The target is a DUF4241 domain-containing protein from an unclassified Mesorhizobium.

Target sequence: MSVCLNWAKGGYQRNRLIKEIDMGRLYLPTGRLVCCDPFSVGEAGPLDLELTPGHYVVRLVQAPMDIWGERVALAAVIFNEDEPDSATPAQRQNMPDKAGIHVESGLACFTDEDTRRLFANRLTAFQHEREDTSYYEAVLEKEFAASASPDGLQTGNRNMHFPVRGDQRNIAMFASGLGDGIYQAEWLMAGTSPCRLVVDFGVLK

Starting nanobody, numbered sequentially along the chain: QVQLVESGGALVQPGGSLRLSCAASGFTLSKASLRWYRQAPGKEREWVAGMSGFDGFPSYEDSVKGRFTISRDDARNTVYLQMNSLKPEDTAVYYCNVFKGVHYWGQGTQVTVSS

This is the structural model for those sequences.
């Protein structure tokens, strides 16, 4: 049983050290879900199952890691309350030879394919204008700091409306548990229908 | 002008240790995403280790986990790769990569593990 499926079936709920965080809802106007590093959105594309357009809950699972504190172990988009009976690897439609979610900034995100395109254009424009800094350092870090909890934990966890505040479109960003690397995402299936998408960041066994 | 200069590559025996350095000039490494890649003869360049810019969390390719350690010294504007328990398959040119708006690459430093 994969870590993602085990979590969804209640396998970790007795672990007092994990906690679940509700990040609010993700708007999928096209139903084409993207999971990627937010600084690689230009090279990303939608996953291989299409959802009904709508709003879906985003949930994180955190677990402690010694000197590194609370780390995001799982990130999920919840499509309904069905109990999954299996897990299937999630693959990118437009990149058949690439496996997994490539993280090179220590961050991952969920967004819709249309929102991905808008964000990719913003990053391209920024990179052309500013070679002395990163978009995270110049823009996102300040926004995350403005919304950080009093203890300052998880400054990279933010459900950001884009392109402007108040827009329904959004990008749910979060730390990638073990930092940079290649991580696997799975569709959790109730019969033939997906009920969740879950990314395993390698923190839980 | 922005420069990355790797140093510390050498010939070492199997089981030995080596520390690579990548000194940056022309910009500050703070908050930049830091990476080490390597390229063996006849192979494609592969990612070895990274340190995320936003929280400094290190990550490693499976074959080097437990043997290699990435670190940074912001006061010296330098990133390091400590390589322990070296094996012949670690033989490669090692490249420093930094992302800060664009990708910057060093020239590489040769590591050879041979008896």
């Amino acid at each position: 049983m994969s870590v993602c499926l085990n979590w969804a079936k209640g396998g970790y709920q007795r672990n007092r050290l994990i906690k679940e965080i509700d990040m609010g809802r993700l708007y999928l106007p096209t139903g084409r879900l993207v999971c990627c590093d937010p600084f690689s959105v230009g090279e990303a594309g939608p996953l291989d199952l299409e959802l009904t357009p709508g709003h879906y809950v985003v949930r994180l699972v955190q677990a402690p890691m010694d000197i590194w504190g609370e780390r995001v172990a799982l990130a999920a988009v919840i499509f309904n309350e069905d109990e999954p009976d299996s897990a299937t690897p999630a693959q990118r439609q437009n990149m058949p030879d690439k496996a997994g979610i490539h993280v090179e900034s220590g961050l991952a995100c969920f967004t819709d394919e249309d929102t991905r395109r808008l964000f990719a254009n913003r990053l391209t424009a920024f990179q052309h204008e500013r070679e002395d800094t990163s978009y995270y350092e110049a823009v996102l870090e300040k926004e995350f700091a403005a919304s950080a909890s009093p203890d300052g934990l998880q400054t990279g966890n933010r459900n950001m409306h884009f392109p402007v505040r108040g827009d329904q479109r959004n990008i749910a960003m979060f730390a990638s548990g073990l930092g940079d690397g290649i991580y696997q995402a799975e569709w959790l299936m109730a019969g033939t229908s997906p009920c969740r998408l879950v990314v395993d960041f390698g923190v839980l066994k | 002008q922005v420069q990355l200069v790797e140093s510390g590559g050498a010939l070492v025996q199997p089981g030995g240790s080596l520390r690579l350095s990548c000194a940056a000039s022309g910009f500050t490494l703070s908050k930049a995403s830091l990476r080490w890649y390597r390229q063996a003869p006849g192979k494609e360049r592969e990612w070895v280790a990274g340190m995320s810019g936003f929280d400094g969390f290190p990550s490693y390719e499976d074959s080097v986990k437990g043997r290699f350690t990435i670190s940074r010294d912001d006061a010296r504007n330098t990133v390091y790769l400590q390589m322990n328990s070296l094996k012949p398959e670690d033989t490669a040119v090692y490249y420093c990569n930094v992302f800060k708006g664009v990708h910057y690459w060093g020239q590489g430093t040769q590591v050879t593990v041979s008896s």

All structures and binding effects described here are computed predictions, not measurements.

The first mutant is F to L at position 54 in CDR2, where the ring packs against the target's G106, L107, Y136 and A175. It ranks worse than the starting design, which remains the current lead. No reliable binding pose emerges. Leucine is still hydrophobic, so the difficulty may be how its shape fits this patch.

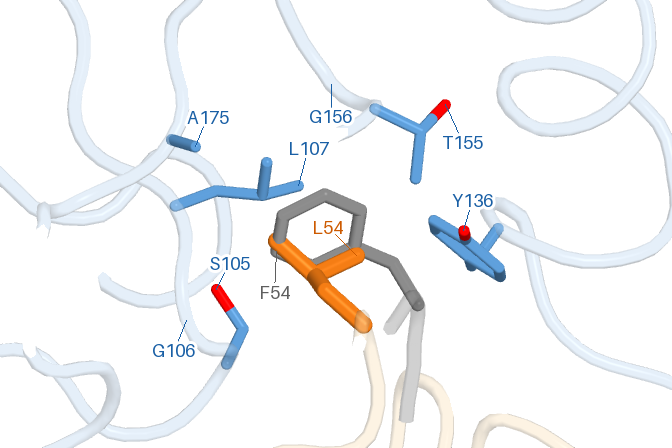
F to L at position 54, with the old side chain gray, the new one orange and target residues including L107, Y136 and A175 blue. Dashes in these pictures mark polar contacts in a single prediction; the discussion ignores those that don't recur across predictions.

Next is S to G at position 52, a CDR2 serine that only grazes the target's S105, G106 and D180. Predicted affinity is far lower, and the complex cannot be modelled with confidence. Those light contacts hardly explain the drop, though the hydroxyl may be useful near D180, and glycine could loosen the loop.

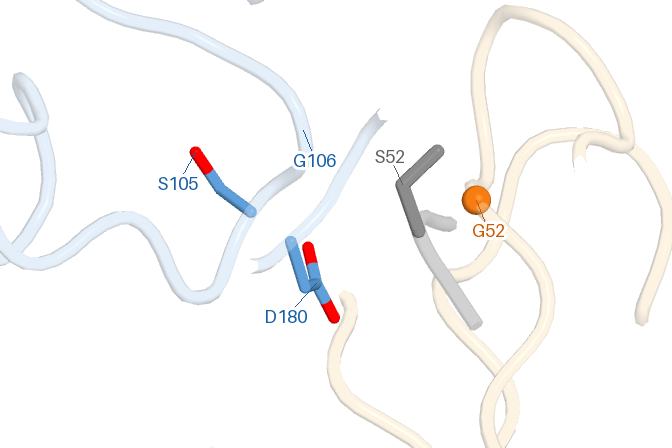
S to G at position 52, beside target S105, G106 and D180.

Another mutant combines S to T at position 52 with G to D at position 53. The serine is the one just described, and the glycine brushes target S105. This pair ranks far worse and has no dependable pose. Added bulk, or a negative charge near the target's D180, could be responsible, but the two replacements cannot be separated here.

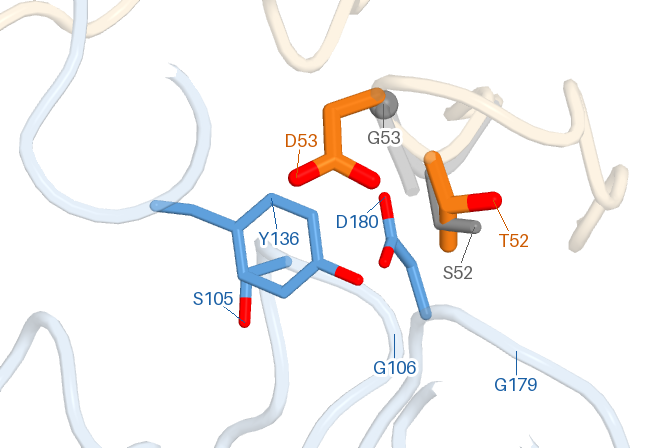
S to T at position 52 and G to D at position 53, overlaid on the lead's pose near target S105, G106 and D180.

S to R at position 33 in CDR1 comes with S to T at position 59 in CDR2. S33 lightly touches target E104 and S105, while S59 skims target L178, G179 and D180. The mutant is expected to be a much weaker binder, and its placement is uncertain. Arginine might seem a natural partner for E104, but it may be too long for the space. The threonine could also be at fault.

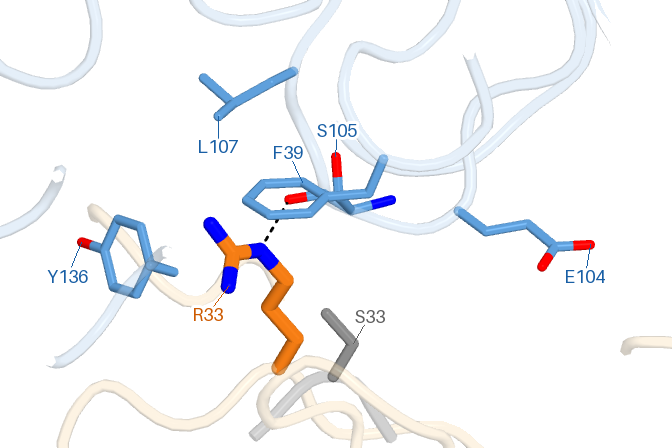
S to R at position 33, with target F39, E104 and S105 among the residues drawn.

Then comes F to S at position 57. This CDR2 ring lies against target M65, W68 and R71 on the strands and L178 and G179 in a loop. By the score, the mutant is far inferior. It has no convincing pose, probably because a small polar side chain cannot cover that broad, largely hydrophobic surface.

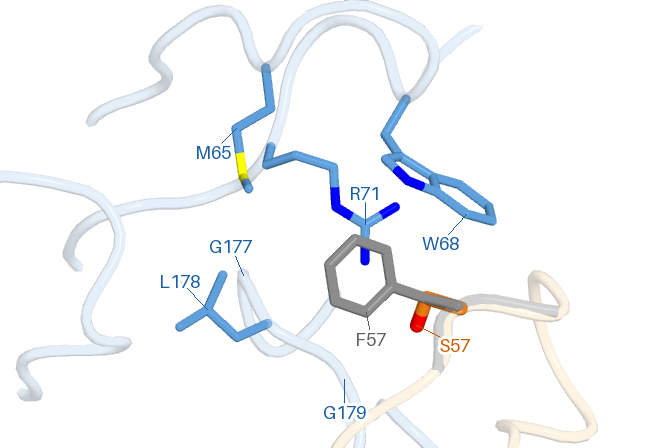
F to S at position 57, overlaid on the lead's pose by target M65, W68, R71 and L178.

K to G at position 31 is paired with G to T at position 53. The CDR1 lysine packs on the target's helical E137 and E141, forming a salt bridge with the latter, while G53 just reaches target S105. The result ranks worse, with no trustworthy pose. Stripping the side chain from the helix contact and crowding CDR2 are both plausible causes.

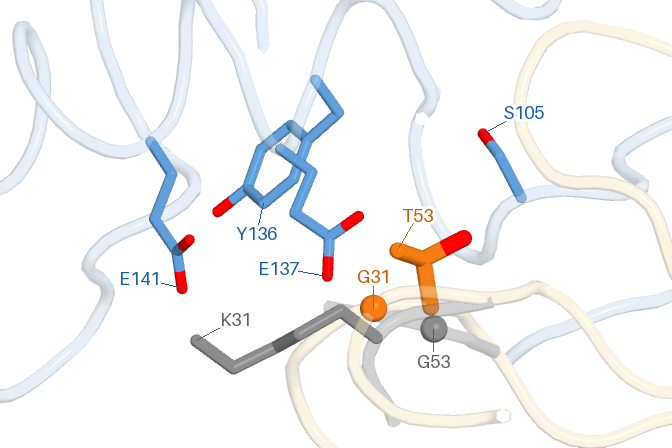
K to G at position 31 and G to T at position 53, overlaid on the lead's pose with target S105, Y136, E137 and E141.

G to S at position 53 is tested alone, again at the glycine that brushes target S105. Predicted affinity falls sharply, and no clear binding mode is found. Since every mutant with a side chain here does worse, the loop may need glycine's backbone freedom or its lack of bulk.

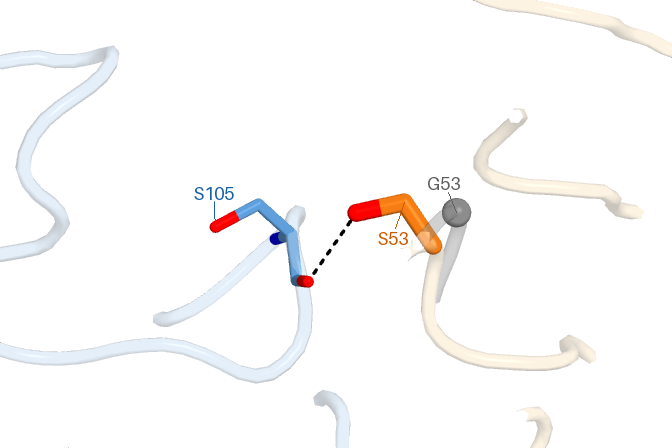
G to S at position 53, next to target S105.

F to S at position 57 returns, now with Y to H at position 104 in CDR3. F57 covers the target patch around M65 and W68, whereas the binder's Y104 has no consistent target contact. This mutant ranks far worse and lacks a reliable pose. Losing F57 does that much by itself, so little can be learned about the histidine.

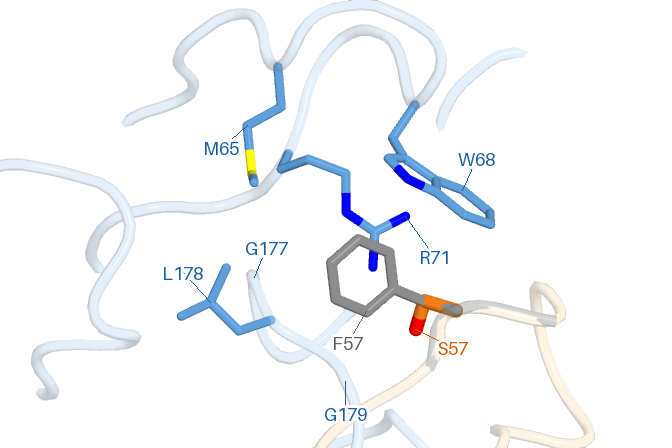
F to S at position 57 in the double mutant, overlaid on the lead's pose near target M65, W68 and L178.

The next replacement is K to Y at position 31, where the lysine rests on target E137 and pairs with E141. The mutant is expected to be a much stronger binder and becomes the current lead. Y31 packs on target Y136 as well as both glutamates, and hydrogen bonds to E141. Elsewhere, the binder's F27 gains packing on target D132, while its R35 stops packing on target E104. A broad ring with a polar tip apparently suits this helix better than a flexible positive charge, despite the acidic surroundings.

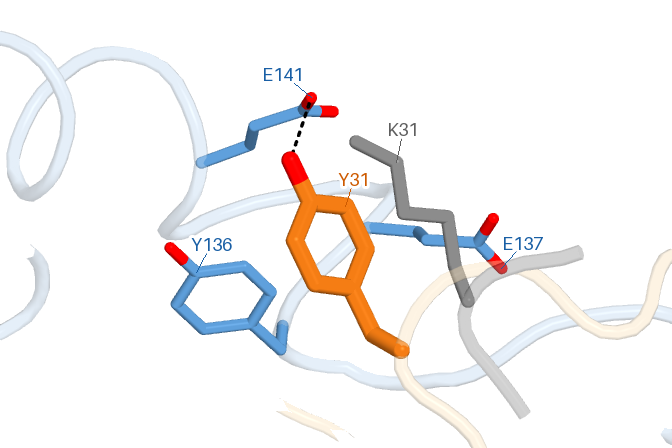
K to Y at position 31, against target Y136, E137 and E141.

On that background comes G to I at position 56, a CDR2 glycine in slight contact with target W68. It ranks far worse than the current lead, and its pose is unresolved. A bulky, branched residue may distort the loop just ahead of F57.

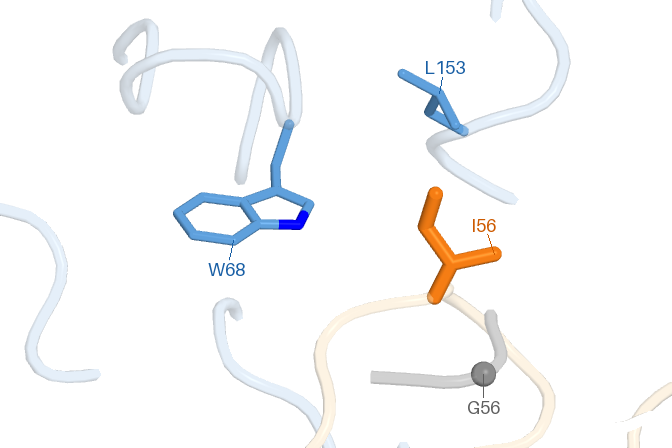
G to I at position 56, with target W68 and L153.

P to L at position 58 alters a CDR2 residue that packs on target W68. Predicted affinity is higher, and the leucine is carried forward alongside Y31. L58 packs on the same tryptophan, so the contacts alone do not explain the gain. It may fit the indole better or relax the backbone constraint imposed by proline.

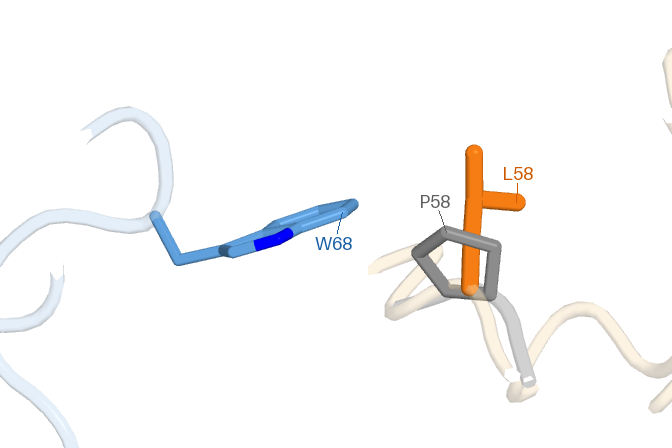
P to L at position 58, beside target W68.

A to L at position 32 is combined with F to V at position 54. A32 in CDR1 makes no lasting target contact. In the current lead, F54 packs on target G106, L107, Y136, F144, G156 and A175, and its backbone hydrogen bonds to that of target S105. The pair is superior by the score, so both replacements join the lead.

L32 only grazes target S134, while V54 packs on target L107, Y136 and T155. The binder's V2 gains packing on target E131, its T28 a backbone hydrogen bond with D132, and its S52 packing on G179. Meanwhile, F57 loses its packing on target R71, and K100 its salt bridge to target E137. This suggests that the nanobody settles a little differently. Neither replacement can take the credit alone, but position 54 evidently can do without a ring in this setting.

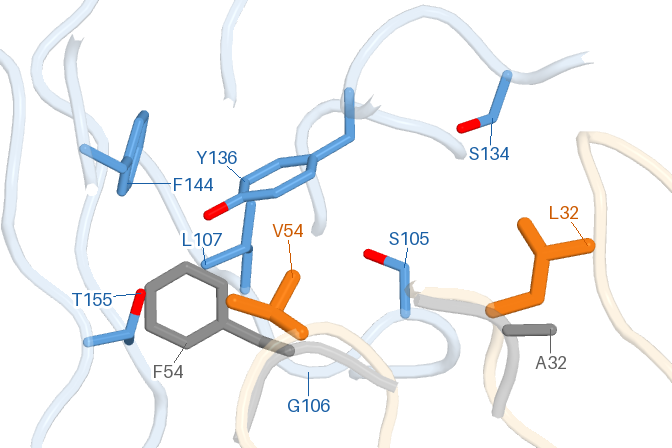
A to L at position 32 and F to V at position 54, with target L107, S134, Y136 and T155 among those shown.

G to V at position 56 follows, at the glycine that still lightly touches target W68. The mutant is expected to be a far weaker binder. V56 makes no steady target contact, the binder's S52 loses its hydrogen bonds to the backbone and side chain of target D180, and V2 comes away from target E131. As with isoleucine, a branched residue here probably reshapes CDR2, with effects well beyond its own position.

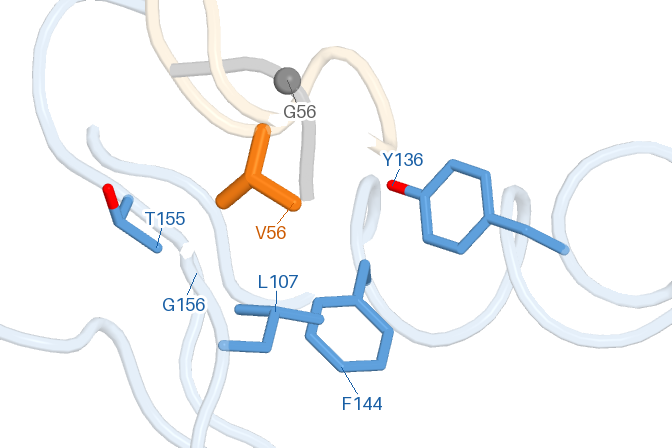
G to V at position 56, with the lead overlaid on the mutant's pose near target L107, Y136 and T155.

S to T at position 52 is now tried alone. In the current lead, this serine packs on target G179 and hydrogen bonds to both the backbone and side chain of D180. The mutant ranks far worse, with no credible pose. Threonine keeps the hydroxyl, so its extra methyl group probably does not fit. Together with the glycine result, this points to a site that wants something both small and polar.

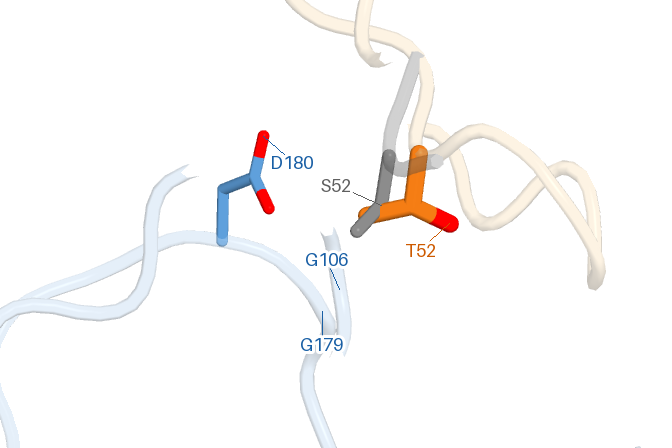
S to T at position 52, overlaid on the lead's pose by target G106, G179 and D180.

S to R at position 30 is paired with K to N at position 100. S30 in CDR1 skims target S134 and E137, while K100 in CDR3 packs on target T133 and hydrogen bonds to the backbones of E131 and T133. Predicted affinity is essentially unchanged, and the current lead stays. R30 touches the same residues just as lightly. N100 keeps the bond to T133 and packs on S134, while the binder's D55 loses its packing on target T155. Both positions may be tolerant, or their effects may cancel.

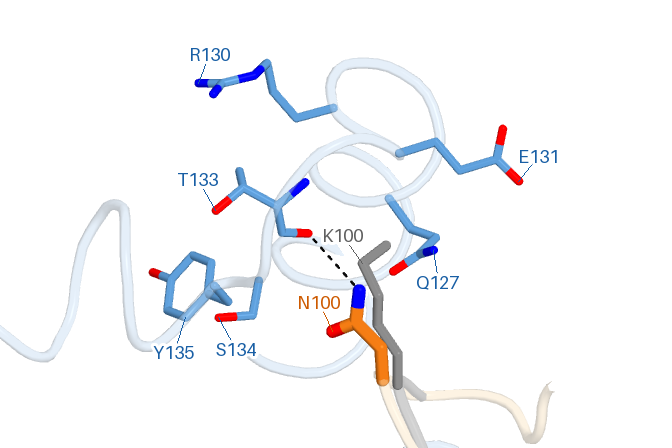
K to N at position 100, near target E131, T133 and S134.

The best design overall carries K to Y at position 31, A to L at position 32, F to V at position 54 and P to L at position 58. It ranks far better than the start, and its interface is predicted with confidence.

Final sequence: QVQLVESGGALVQPGGSLRLSCAASGFTLSYLSLRWYRQAPGKEREWVAGMSGVDGFLSYEDSVKGRFTISRDDARNTVYLQMNSLKPEDTAVYYCNVFKGVHYWGQGTQVTVSS

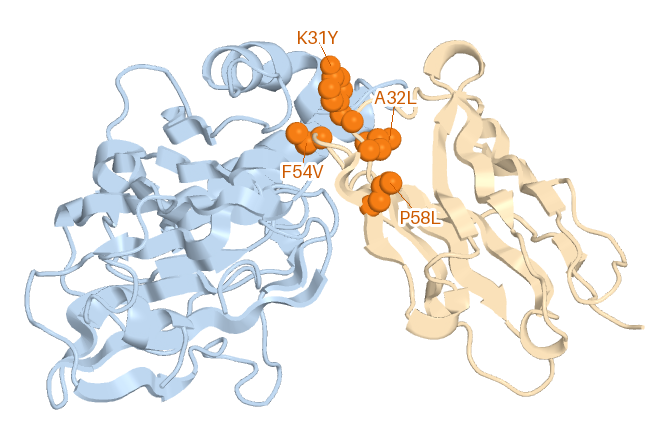
The final complex, with the target pale blue, the binder pale orange and side chains that differ from the start as orange spheres.

Against this target, the predictions favor nonpolar packing in three places. Tyrosine at binder position 31 covers the helix at target Y136, E137 and E141. Phenylalanine at 57 and leucine at 58 share target W68, with the ring also reaching M65 and L178. Valine at 54, favored in combination with leucine at 32, sits against target L107 and Y136.

Among the modelled polar contacts, the binder's S52 is the best supported, hydrogen bonding to target D180. Its S33 and R35 engage D180 and the backbone of target E104, its D55 pairs with target R71, and its T28 and K100 hold the target's E131 to T133 backbone, though none of these five is tested alone.

The predictions argue against side chains at glycines 53 and 56, glycine or threonine at 52, serine at 57, and leucine at 54 in the starting background. They also give no support to adding arginine merely because the target surface is acidic, although both such replacements came paired with another. Small CDR2 residues that hardly touch the target are among the least tolerant of change.